Side-chain substitutions in a minibinder against a DUF4232 domain-containing protein

The target, a DUF4232 domain-containing protein from Pseudonocardiaceae: MRPALEPDGGFCKAADLQLSFGAGDGAAGTVYRPLIFTNTSDRQCVIQGFPGVSYVGGNDGHQIGAPAFRNGSKGPAITLQPGDQASAVIGYVNIDNYDAEVCRPEPAKGLRIYPPQETASMYIPFDNPETGCSNDKLPGNQLTVQTIKAGTGQQ

The starting binder, 89 residues long: MKISEKEIDEIVDELIKIVRPKDKESFRKIMKILINAWNEEGATSGKLDDIYEKYKDQFGGISFNASYIISHLEYVLFSRGYNLYKAPR

Computed backbone of the complex, before any changes:
């Protein structure tokens, strides 16, 4: 019997997953919110590590500024049964940390998300408008992302 | 869009200035391996993690964790107009 974690047959694909936002936890310089991955497929799959996370906007869904910087170390592999959830905490750095000329603020409509073992992206729109920094030479972070953990990030 | 060997050398030079590795030659070798993995269509975040972890033990004196290195690589690539992942439209 093969282990349930076999990489070739077992990684979560974008089509297996549905995204949602968890409850945010505000700090003065950065707001932290879990991004929740729900396995909505009828098969178990494995997810591990850091999703790719970028602001997107405009009429064409273009990327706004740098992708999220990884915060912390890669966590263990998580097996998601149908209906199970995992999450990655995203840090949204307050753009007021930067002068407007440095940030070059741009409205963000949502996030482009790459599951850690996937080359297909997913999109999740923001309920309320966010603002990203479009400067490709920003001297710091605008987004951070923590490793995927089991559950919704509320525990 | 593939990154030329000349530009790969420039990217690694920039990373050396940021990361300041003690063993620059080993660091250059592993960064080139990572960048060439990106040059292949379909490189994933997990694949880059696995490659870095595989090779960092082979190149003594490299103690940086994968998250730190790959995030800086992603930032430098982005700042030069590259997208680490190929995004669908």
């Amino acid at each position: 019997m093969r282990p349930a974690l076999e990489p070739d047959g077992g990684f979560c694909k974008a089509a297996d997953l549905q995204l949602s936002f968890g409850a945010g936890d505000g700090a003065a310089g950065t707001v932290y919110r879990p991004l929740i991955f729900t396995n909505t497929s009828d098969r178990q799959c494995v997810i591990q590590g850091f999703p790719g996370v970028s602001y997107v906007g405009g009429n064409d869904g273009h990327q706004i500024g740098a992708p999220a910087f990884r915060n912390g170390s890669k966590g263990p592999a998580i097996t998601l049964q149908p209906g199970d959830q995992a999450s990655a905490v995203i840090g949204y750095v307050n753009i007021d940390n930067y002068d407007a000329e440095v940030c070059r603020p741009e409205p963000a409509k949502g996030l482009r998300i790459y599951p850690p073992q996937e080359t297909a992206s997913m999109y999740i729109p923001f309920d309320n408008p966010e603002t990203g920094c479009s400067n490709d030479k920003l001297p710091g972070n605008q987004l951070t992302v923590q490793t995927i953990k089991a559950g919704t990030g509320q525990q | 869009m593939k990154i030329s060997e000349k530009e790969i050398d420039e990217i690694v030079d920039e990373l050396i200035k940021i990361v300041r590795p003690k063993d620059k030659e080993s660091f250059r070798k592993i960064m080139k391996i990572l960048i060439n993995a990106w040059n292949e269509e379909g490189a994933t975040s997990g694949k880059l993690d696995d490659i870095y972890e595989k090779y960092k033990d082979q190149f003594g004196g490299i103690s940086f964790n994968a998250s730190y290195i790959i995030s800086h690589l992603e930032y430098v690539l982005f700042s030069r107009g590259y997208n680490l992942y190929k995004a669908p439209r």

The site consists mostly of target loops. It offers nonpolar surface at Phe50, Pro67 and Phe69, positive charges at Arg70 and Lys74, and exposed backbone, with Gln63 and Tyr114 contributed by strands. The binder meets it with helices 3 and 4, nearby loops and its C-terminal tail.

All structures and outcomes here are computed predictions, not laboratory measurements. Each round changes the best design so far, called the reference, and is compared with it.

1. What does Ser71→Leu + His72→Phe do in helix 4? Both original residues rest on target Phe69, and the serine hydrogen-bonds to the backbone of target Arg70. The pair is strongly disfavored by the calculation. No reliable binding arrangement emerges. Leucine cannot make the serine's bond, but either substitution could be responsible.

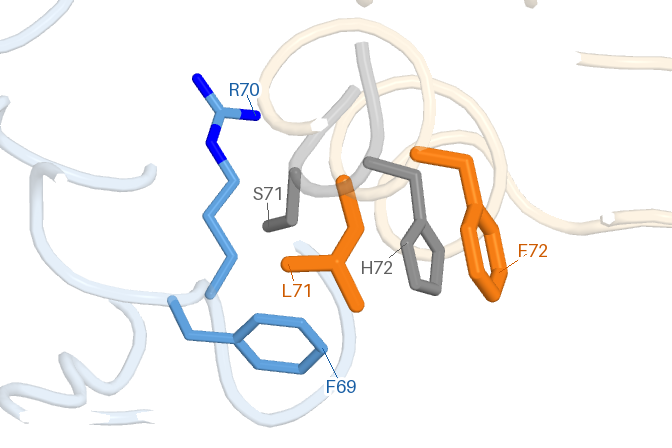
Ser71→Leu + His72→Phe beside target Phe69 and Arg70, with old side chains gray, new ones orange and target residues blue. Dashes in these pictures mark polar contacts in a single prediction; some don't hold up in repeat predictions, and the text doesn't count them.

2. How does Thr44→Trp + Ser71→Tyr fare? Binder Thr44, in a loop, lies against target Gln117 and Glu118, while Ser71 meets target Phe69 and Arg70. The variant is a much poorer predicted binder. Its placement on the target is uncertain, perhaps because one or both large rings find no room.

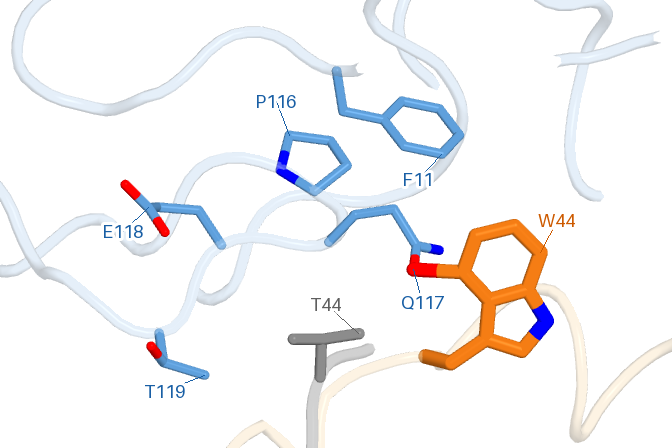
Thr44→Trp near target Gln117, Glu118 and Thr119.

3. What follows from Gly46→Asp in helix 3? The glycine only grazes target Pro116. The calculation strongly favors the substitution, and this design becomes the reference. Asp46 forms a salt bridge with target Lys74 and both packs against and hydrogen-bonds to target Gln117. Binder Asn83 and Tyr85 gain hydrogen bonds to target Tyr114 and the Gly52 backbone, respectively, while binder Ser45 loses its bond to the target's Phe50 backbone. The likely benefit is a carboxylate placed between a positive charge and an amide donor.

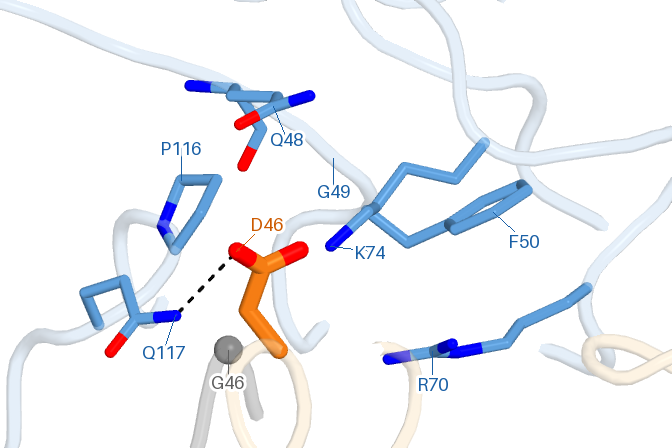
Gly46→Asp among target Lys74, Pro116 and Gln117.

4. How does Phe78→Arg compare? This helix 4 ring covers target Gln63, Gly65, Ala66, Pro67 and Asp136. The result is a far poorer predicted binder. Arginine still touches target Gln63 and Pro67, bonds to the Gly65 backbone and forms a salt bridge with Asp136, but leaves Ala66. These polar links may not repay the cost of confining a long, charged side chain.

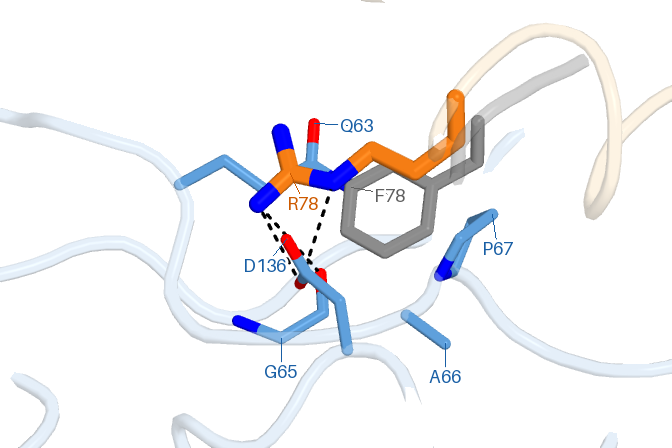
Phe78→Arg with target Gln63, Gly65, Pro67 and Asp136.

5. What happens with Asp46→Met? The aspartate pairs with target Lys74 and hydrogen-bonds to target Gln117. Methionine is heavily disfavored by the calculation. It touches both partners but bonds to neither, and binder Tyr85 loses its bond to target Gly52. This suggests that the position needs polar chemistry more than bulk.

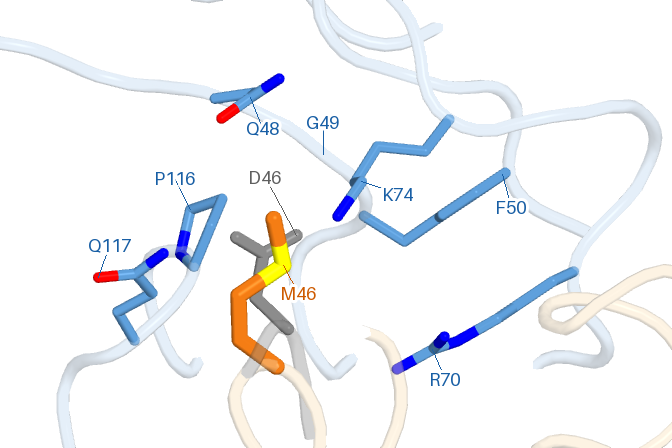
Asp46→Met beside target Lys74 and Gln117.

6. What is the effect of Thr44→Leu? In the reference, the threonine sits against target Gln117. Leucine gives a poorer predicted binder. It keeps that contact and adds target Thr119, so the contacts do not explain the decline. Threonine may simply suit this binder loop better.

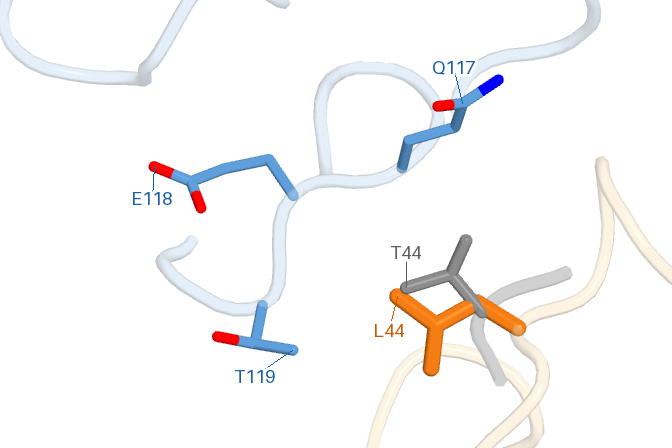
Thr44→Leu next to target Gln117, Glu118 and Thr119.

7. Where does Thr44→Ser + Asp49→Gln lead? The threonine touches target Gln117, and the aspartate, in helix 3, touches target Lys74. The calculation strongly disfavors the combination. Ser44 hardly reaches its former partner, while Gln49 lies on target Phe50 and hydrogen-bonds to target Arg70. Lost packing at binder position 44 may contribute, although the two effects cannot be separated.

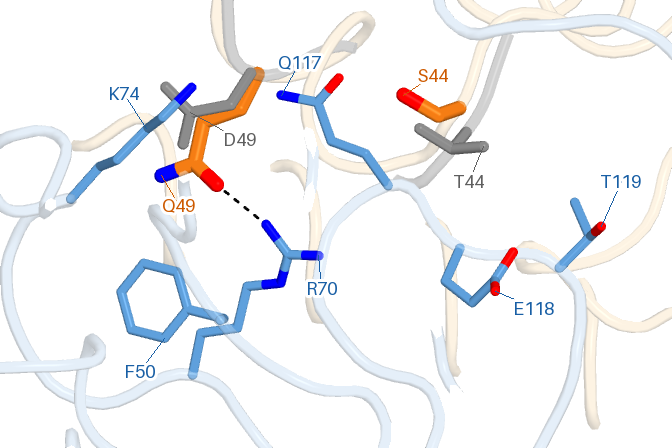
Thr44→Ser + Asp49→Gln with target Phe50, Arg70, Lys74 and Gln117.

8. What does Ser67→Ile + His72→Phe bring to helix 4? Ser67 rests on target Phe50 and Arg70 and bonds to the target's Gly72 backbone, while His72 meets target Phe69. This is a much poorer predicted binder. Ile67 extends its packing to target Ser73 but lacks the hydrogen bond, and Phe72 stays on target Phe69. The binder shifts, and its Asp49 leaves target Lys74. Trading a small hydroxyl for branched bulk is a plausible cause, though it is not tested alone.

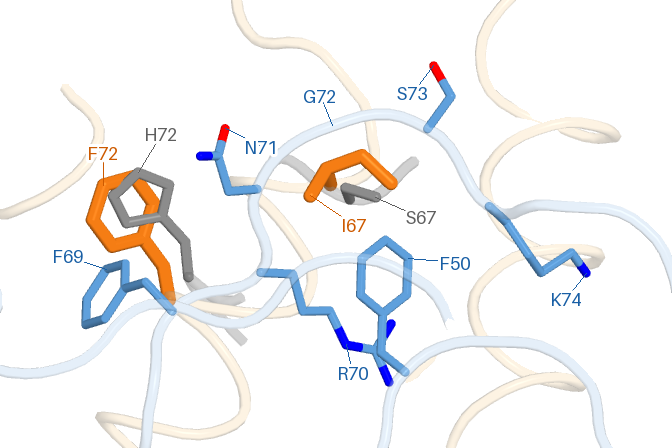
Ser67→Ile + His72→Phe against target Phe50, Phe69, Arg70 and Gly72.

9. How does Phe78→Gln fare? The ring again starts on the target patch running from Gln63 to Pro67, with Asp136 alongside. Predicted binding is about unchanged, and the reference keeps phenylalanine. Glutamine hydrogen-bonds to target Gln63 and the Gly65 backbone while resting on Pro67. A neutral amide apparently makes up for the lost ring packing.

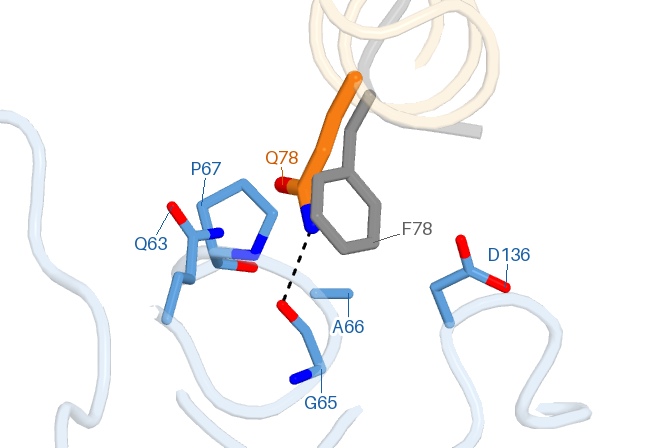
Phe78→Gln facing target Gln63, Gly65 and Pro67.

10. What comes of Asn65→Tyr + Ser71→Met? The asparagine, in a binder loop, brushes target Gly72 and Ser73, and the serine engages target Phe69 and the Arg70 backbone. The pair is sharply disfavored by the calculation. No dependable complex is modelled. Crowding at binder position 71 would fit rounds 1 and 2, but the tyrosine may also matter.

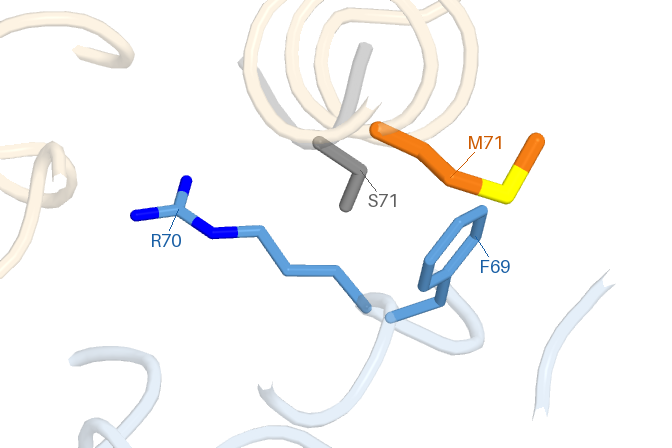
Ser71→Met beside target Phe69 and Arg70.

11. How does Thr44→Asp + Ala66→Ile compare? Thr44 leans on target Gln117, whereas the binder's Ala66, in helix 4, has no lasting target contact. The variant is a poorer predicted binder. Asp44 retains the contact and Ile66 gains none, but binder Asp50 loses its salt bridge to target Lys74 and binder Tyr85 its bond to target Gly52. The cost may therefore be indirect, arising from either substitution.

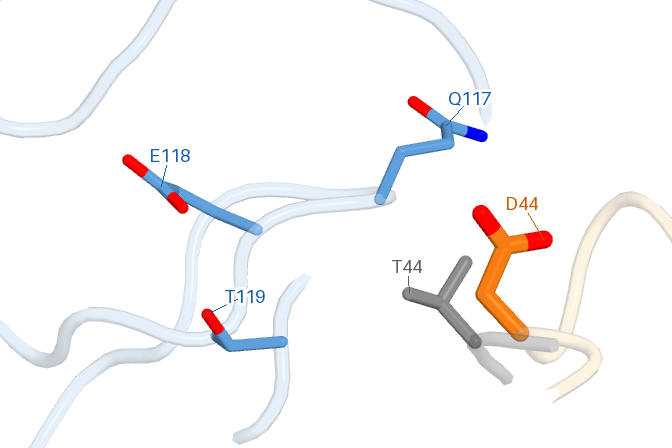
Thr44→Asp near target Gln117, Glu118 and Thr119.

12. What does Asp49→Glu + Asn83→Asp do? Asp49 touches target Lys74, and Asn83, in the tail, hydrogen-bonds to target Tyr114. The calculation disfavors this by a wide margin. Glu49 adds a salt bridge to target Arg70, and binder Asp46 switches its own from target Lys74 to Arg70. Asp83 loses the tyrosine bond, binder Tyr85 loses its bond to target Gly52, and binder Glu74 leaves target Pro67. The new charge pairs seem not to offset these losses.

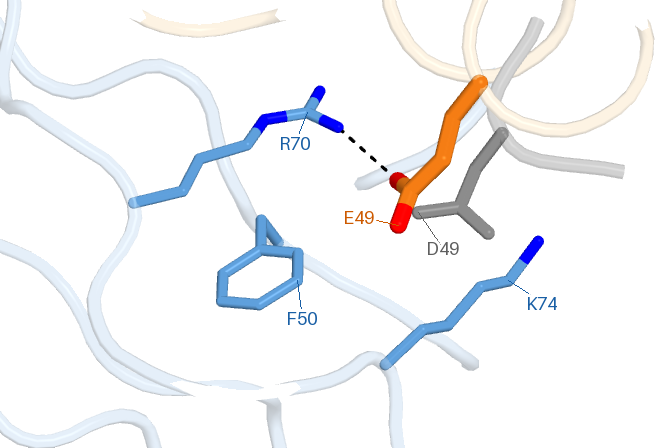
Asp49→Glu with target Phe50, Arg70 and Lys74.

13. What happens with Asp49→Met + Tyr75→Asn? The aspartate lies against target Lys74, and the tyrosine, in helix 4, against target Ala66. The design is a better predicted binder, and both substitutions enter the reference. Met49 settles on target Phe50, while Asn75 makes only glancing contact. Binder Ser71 gains a further hydrogen bond to target Arg70, which loses a bond from binder Ser45 and packing from binder Ile70. Methionine against an aromatic ring is a plausible gain, but neither substitution is isolated.

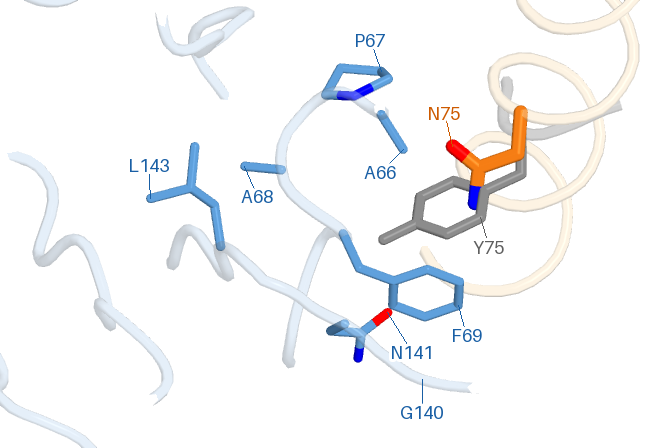
Tyr75→Asn near target Ala66, Pro67 and Phe69.

14. How does the tail respond to Tyr85→Thr + Lys86→Arg? Tyr85 packs against target Gly52 and Tyr114 and hydrogen-bonds to target Arg70 and the Gly52 backbone. Lys86 bonds to the backbone of target Thr119. The pair is strongly disfavored by the calculation. Both new residues merely skim the target, the binder moves, and its Asp46 loses its bonds to target Lys74 and Gln117. The tail probably helps hold the whole binder in position.

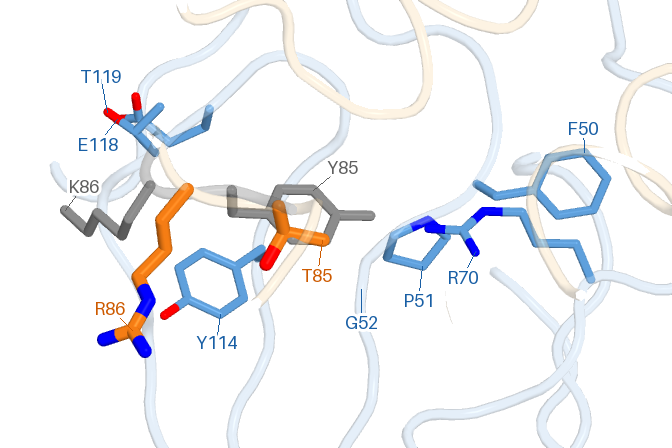
Tyr85→Thr + Lys86→Arg by target Gly52, Arg70, Tyr114 and Thr119.

15. What follows from Ser71→Asn + Phe78→Ala? The serine touches target Phe69 and bonds to both backbone and side chain of target Arg70, while the ring covers the patch around target Pro67. A far poorer predicted binder results. It cannot be placed with confidence. Alanine would leave the patch largely bare, and asparagine may fit the serine's space poorly.

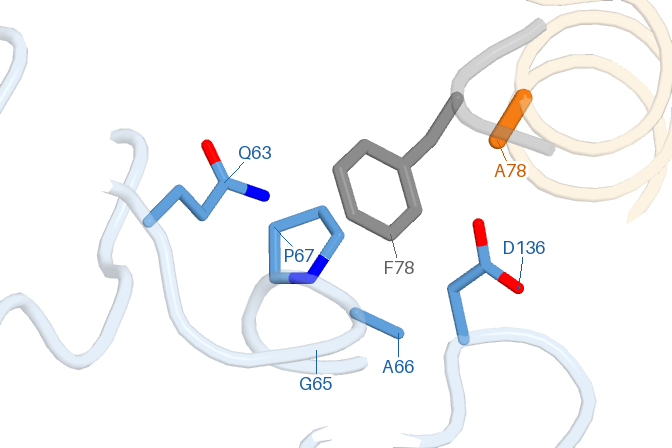
Phe78→Ala opposite target Gln63, Pro67 and Asp136.

16. And what of Ser71→Asn + Phe78→Ser? The starting contacts again center on target Arg70 and Pro67. The calculation strongly disfavors this pair too. Asn71 keeps the serine's bonds, and Ser78 bonds to target Gln63 and touches Pro67 but covers less of the patch. Although new hydrogen bonds appear elsewhere, binder Asp46 loses its salt bridge to target Lys74 and its bond to target Gln117. Those losses and the reduced coverage may explain the result.

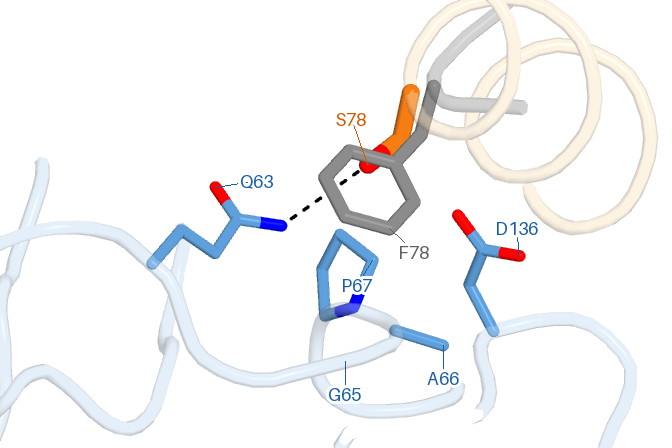
Phe78→Ser with target Gln63, Gly65 and Pro67.

17. How does Ser45→Pro + Asn65→Leu fare? Ser45, at the start of helix 3, scarcely meets target Arg70, and Asn65 only brushes target Gly72 and Ser73. The pair is favored by the calculation and joins the reference. Leu65 now packs against target Gly72, while Pro45 remains at the margin. The gain could come from that packing, from proline steadying the start of the helix, or from both.

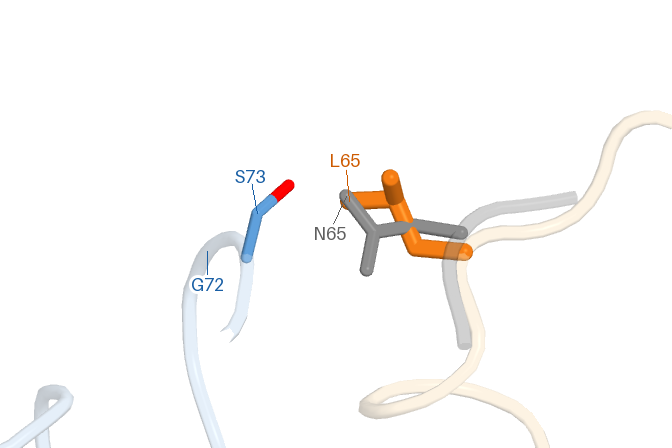
Asn65→Leu beside target Gly72 and Ser73.

18. What does Glu74→Gln + Asn75→Lys do in helix 4? Glu74 rests on target Pro67 and forms a salt bridge with target Arg70, and Asn75 lightly touches target Ala66, Pro67 and Phe69. The variant is a much poorer predicted binder. No trustworthy arrangement is found. Removing an acid and adding a base near the target arginine probably spoils the charge match.

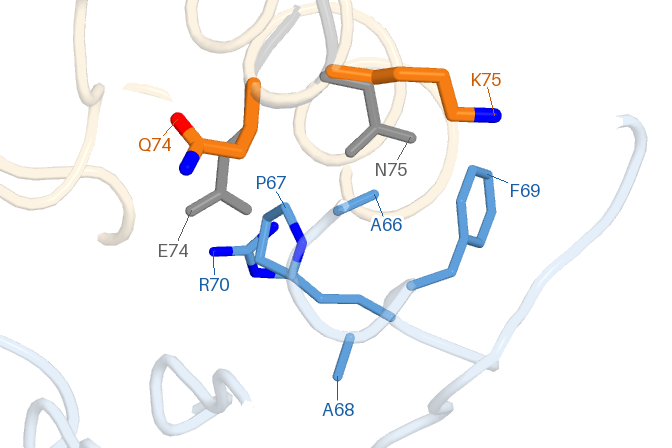
Glu74→Gln + Asn75→Lys, overlaid on the earlier design's pose, near target Pro67, Phe69 and Arg70.

The best design overall carries Ser45→Pro + Gly46→Asp + Asp49→Met + Asn65→Leu + Tyr75→Asn. It is a far better predicted binder than the start, with a confidently modelled interface.

Its sequence: MKISEKEIDEIVDELIKIVRPKDKESFRKIMKILINAWNEEGATPDKLMDIYEKYKDQFGGISFLASYIISHLENVLFSRGYNLYKAPR

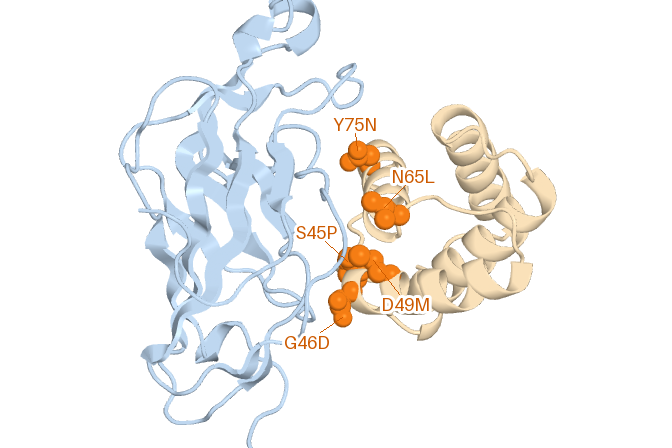
The whole final complex, with the target pale blue, the binder pale orange and side chains that differ from the start as orange spheres.

Against this target, the predictions favor acids placed to meet its positive charges: binder Asp46 and Asp50 at target Lys74, and binder Glu74 at target Arg70. Asp46 has the clearest support, since both glycine and methionine fare far worse there. Nonpolar contacts from binder Met49 to target Phe50 and from binder Leu65 to target Gly72 also appear in favored designs, though each comes with a second substitution.

Along helix 4, the predictions favor small hydroxyl side chains at positions 67 and 71, where they reach the target backbone, and phenylalanine or glutamine at 78. They also favor keeping binder Thr44 and the tail residues Asn83, Tyr85 and Lys86, which hydrogen-bond around target Gly52, Tyr114 and Thr119. Single substitutions argue against leucine at binder position 44, methionine at 46 and arginine at 78. Paired ones argue, less directly, against bulk at 67 or 71, very small residues at 78, a more positive charge at 74 and 75, and loss of the tail's hydrogen bonds.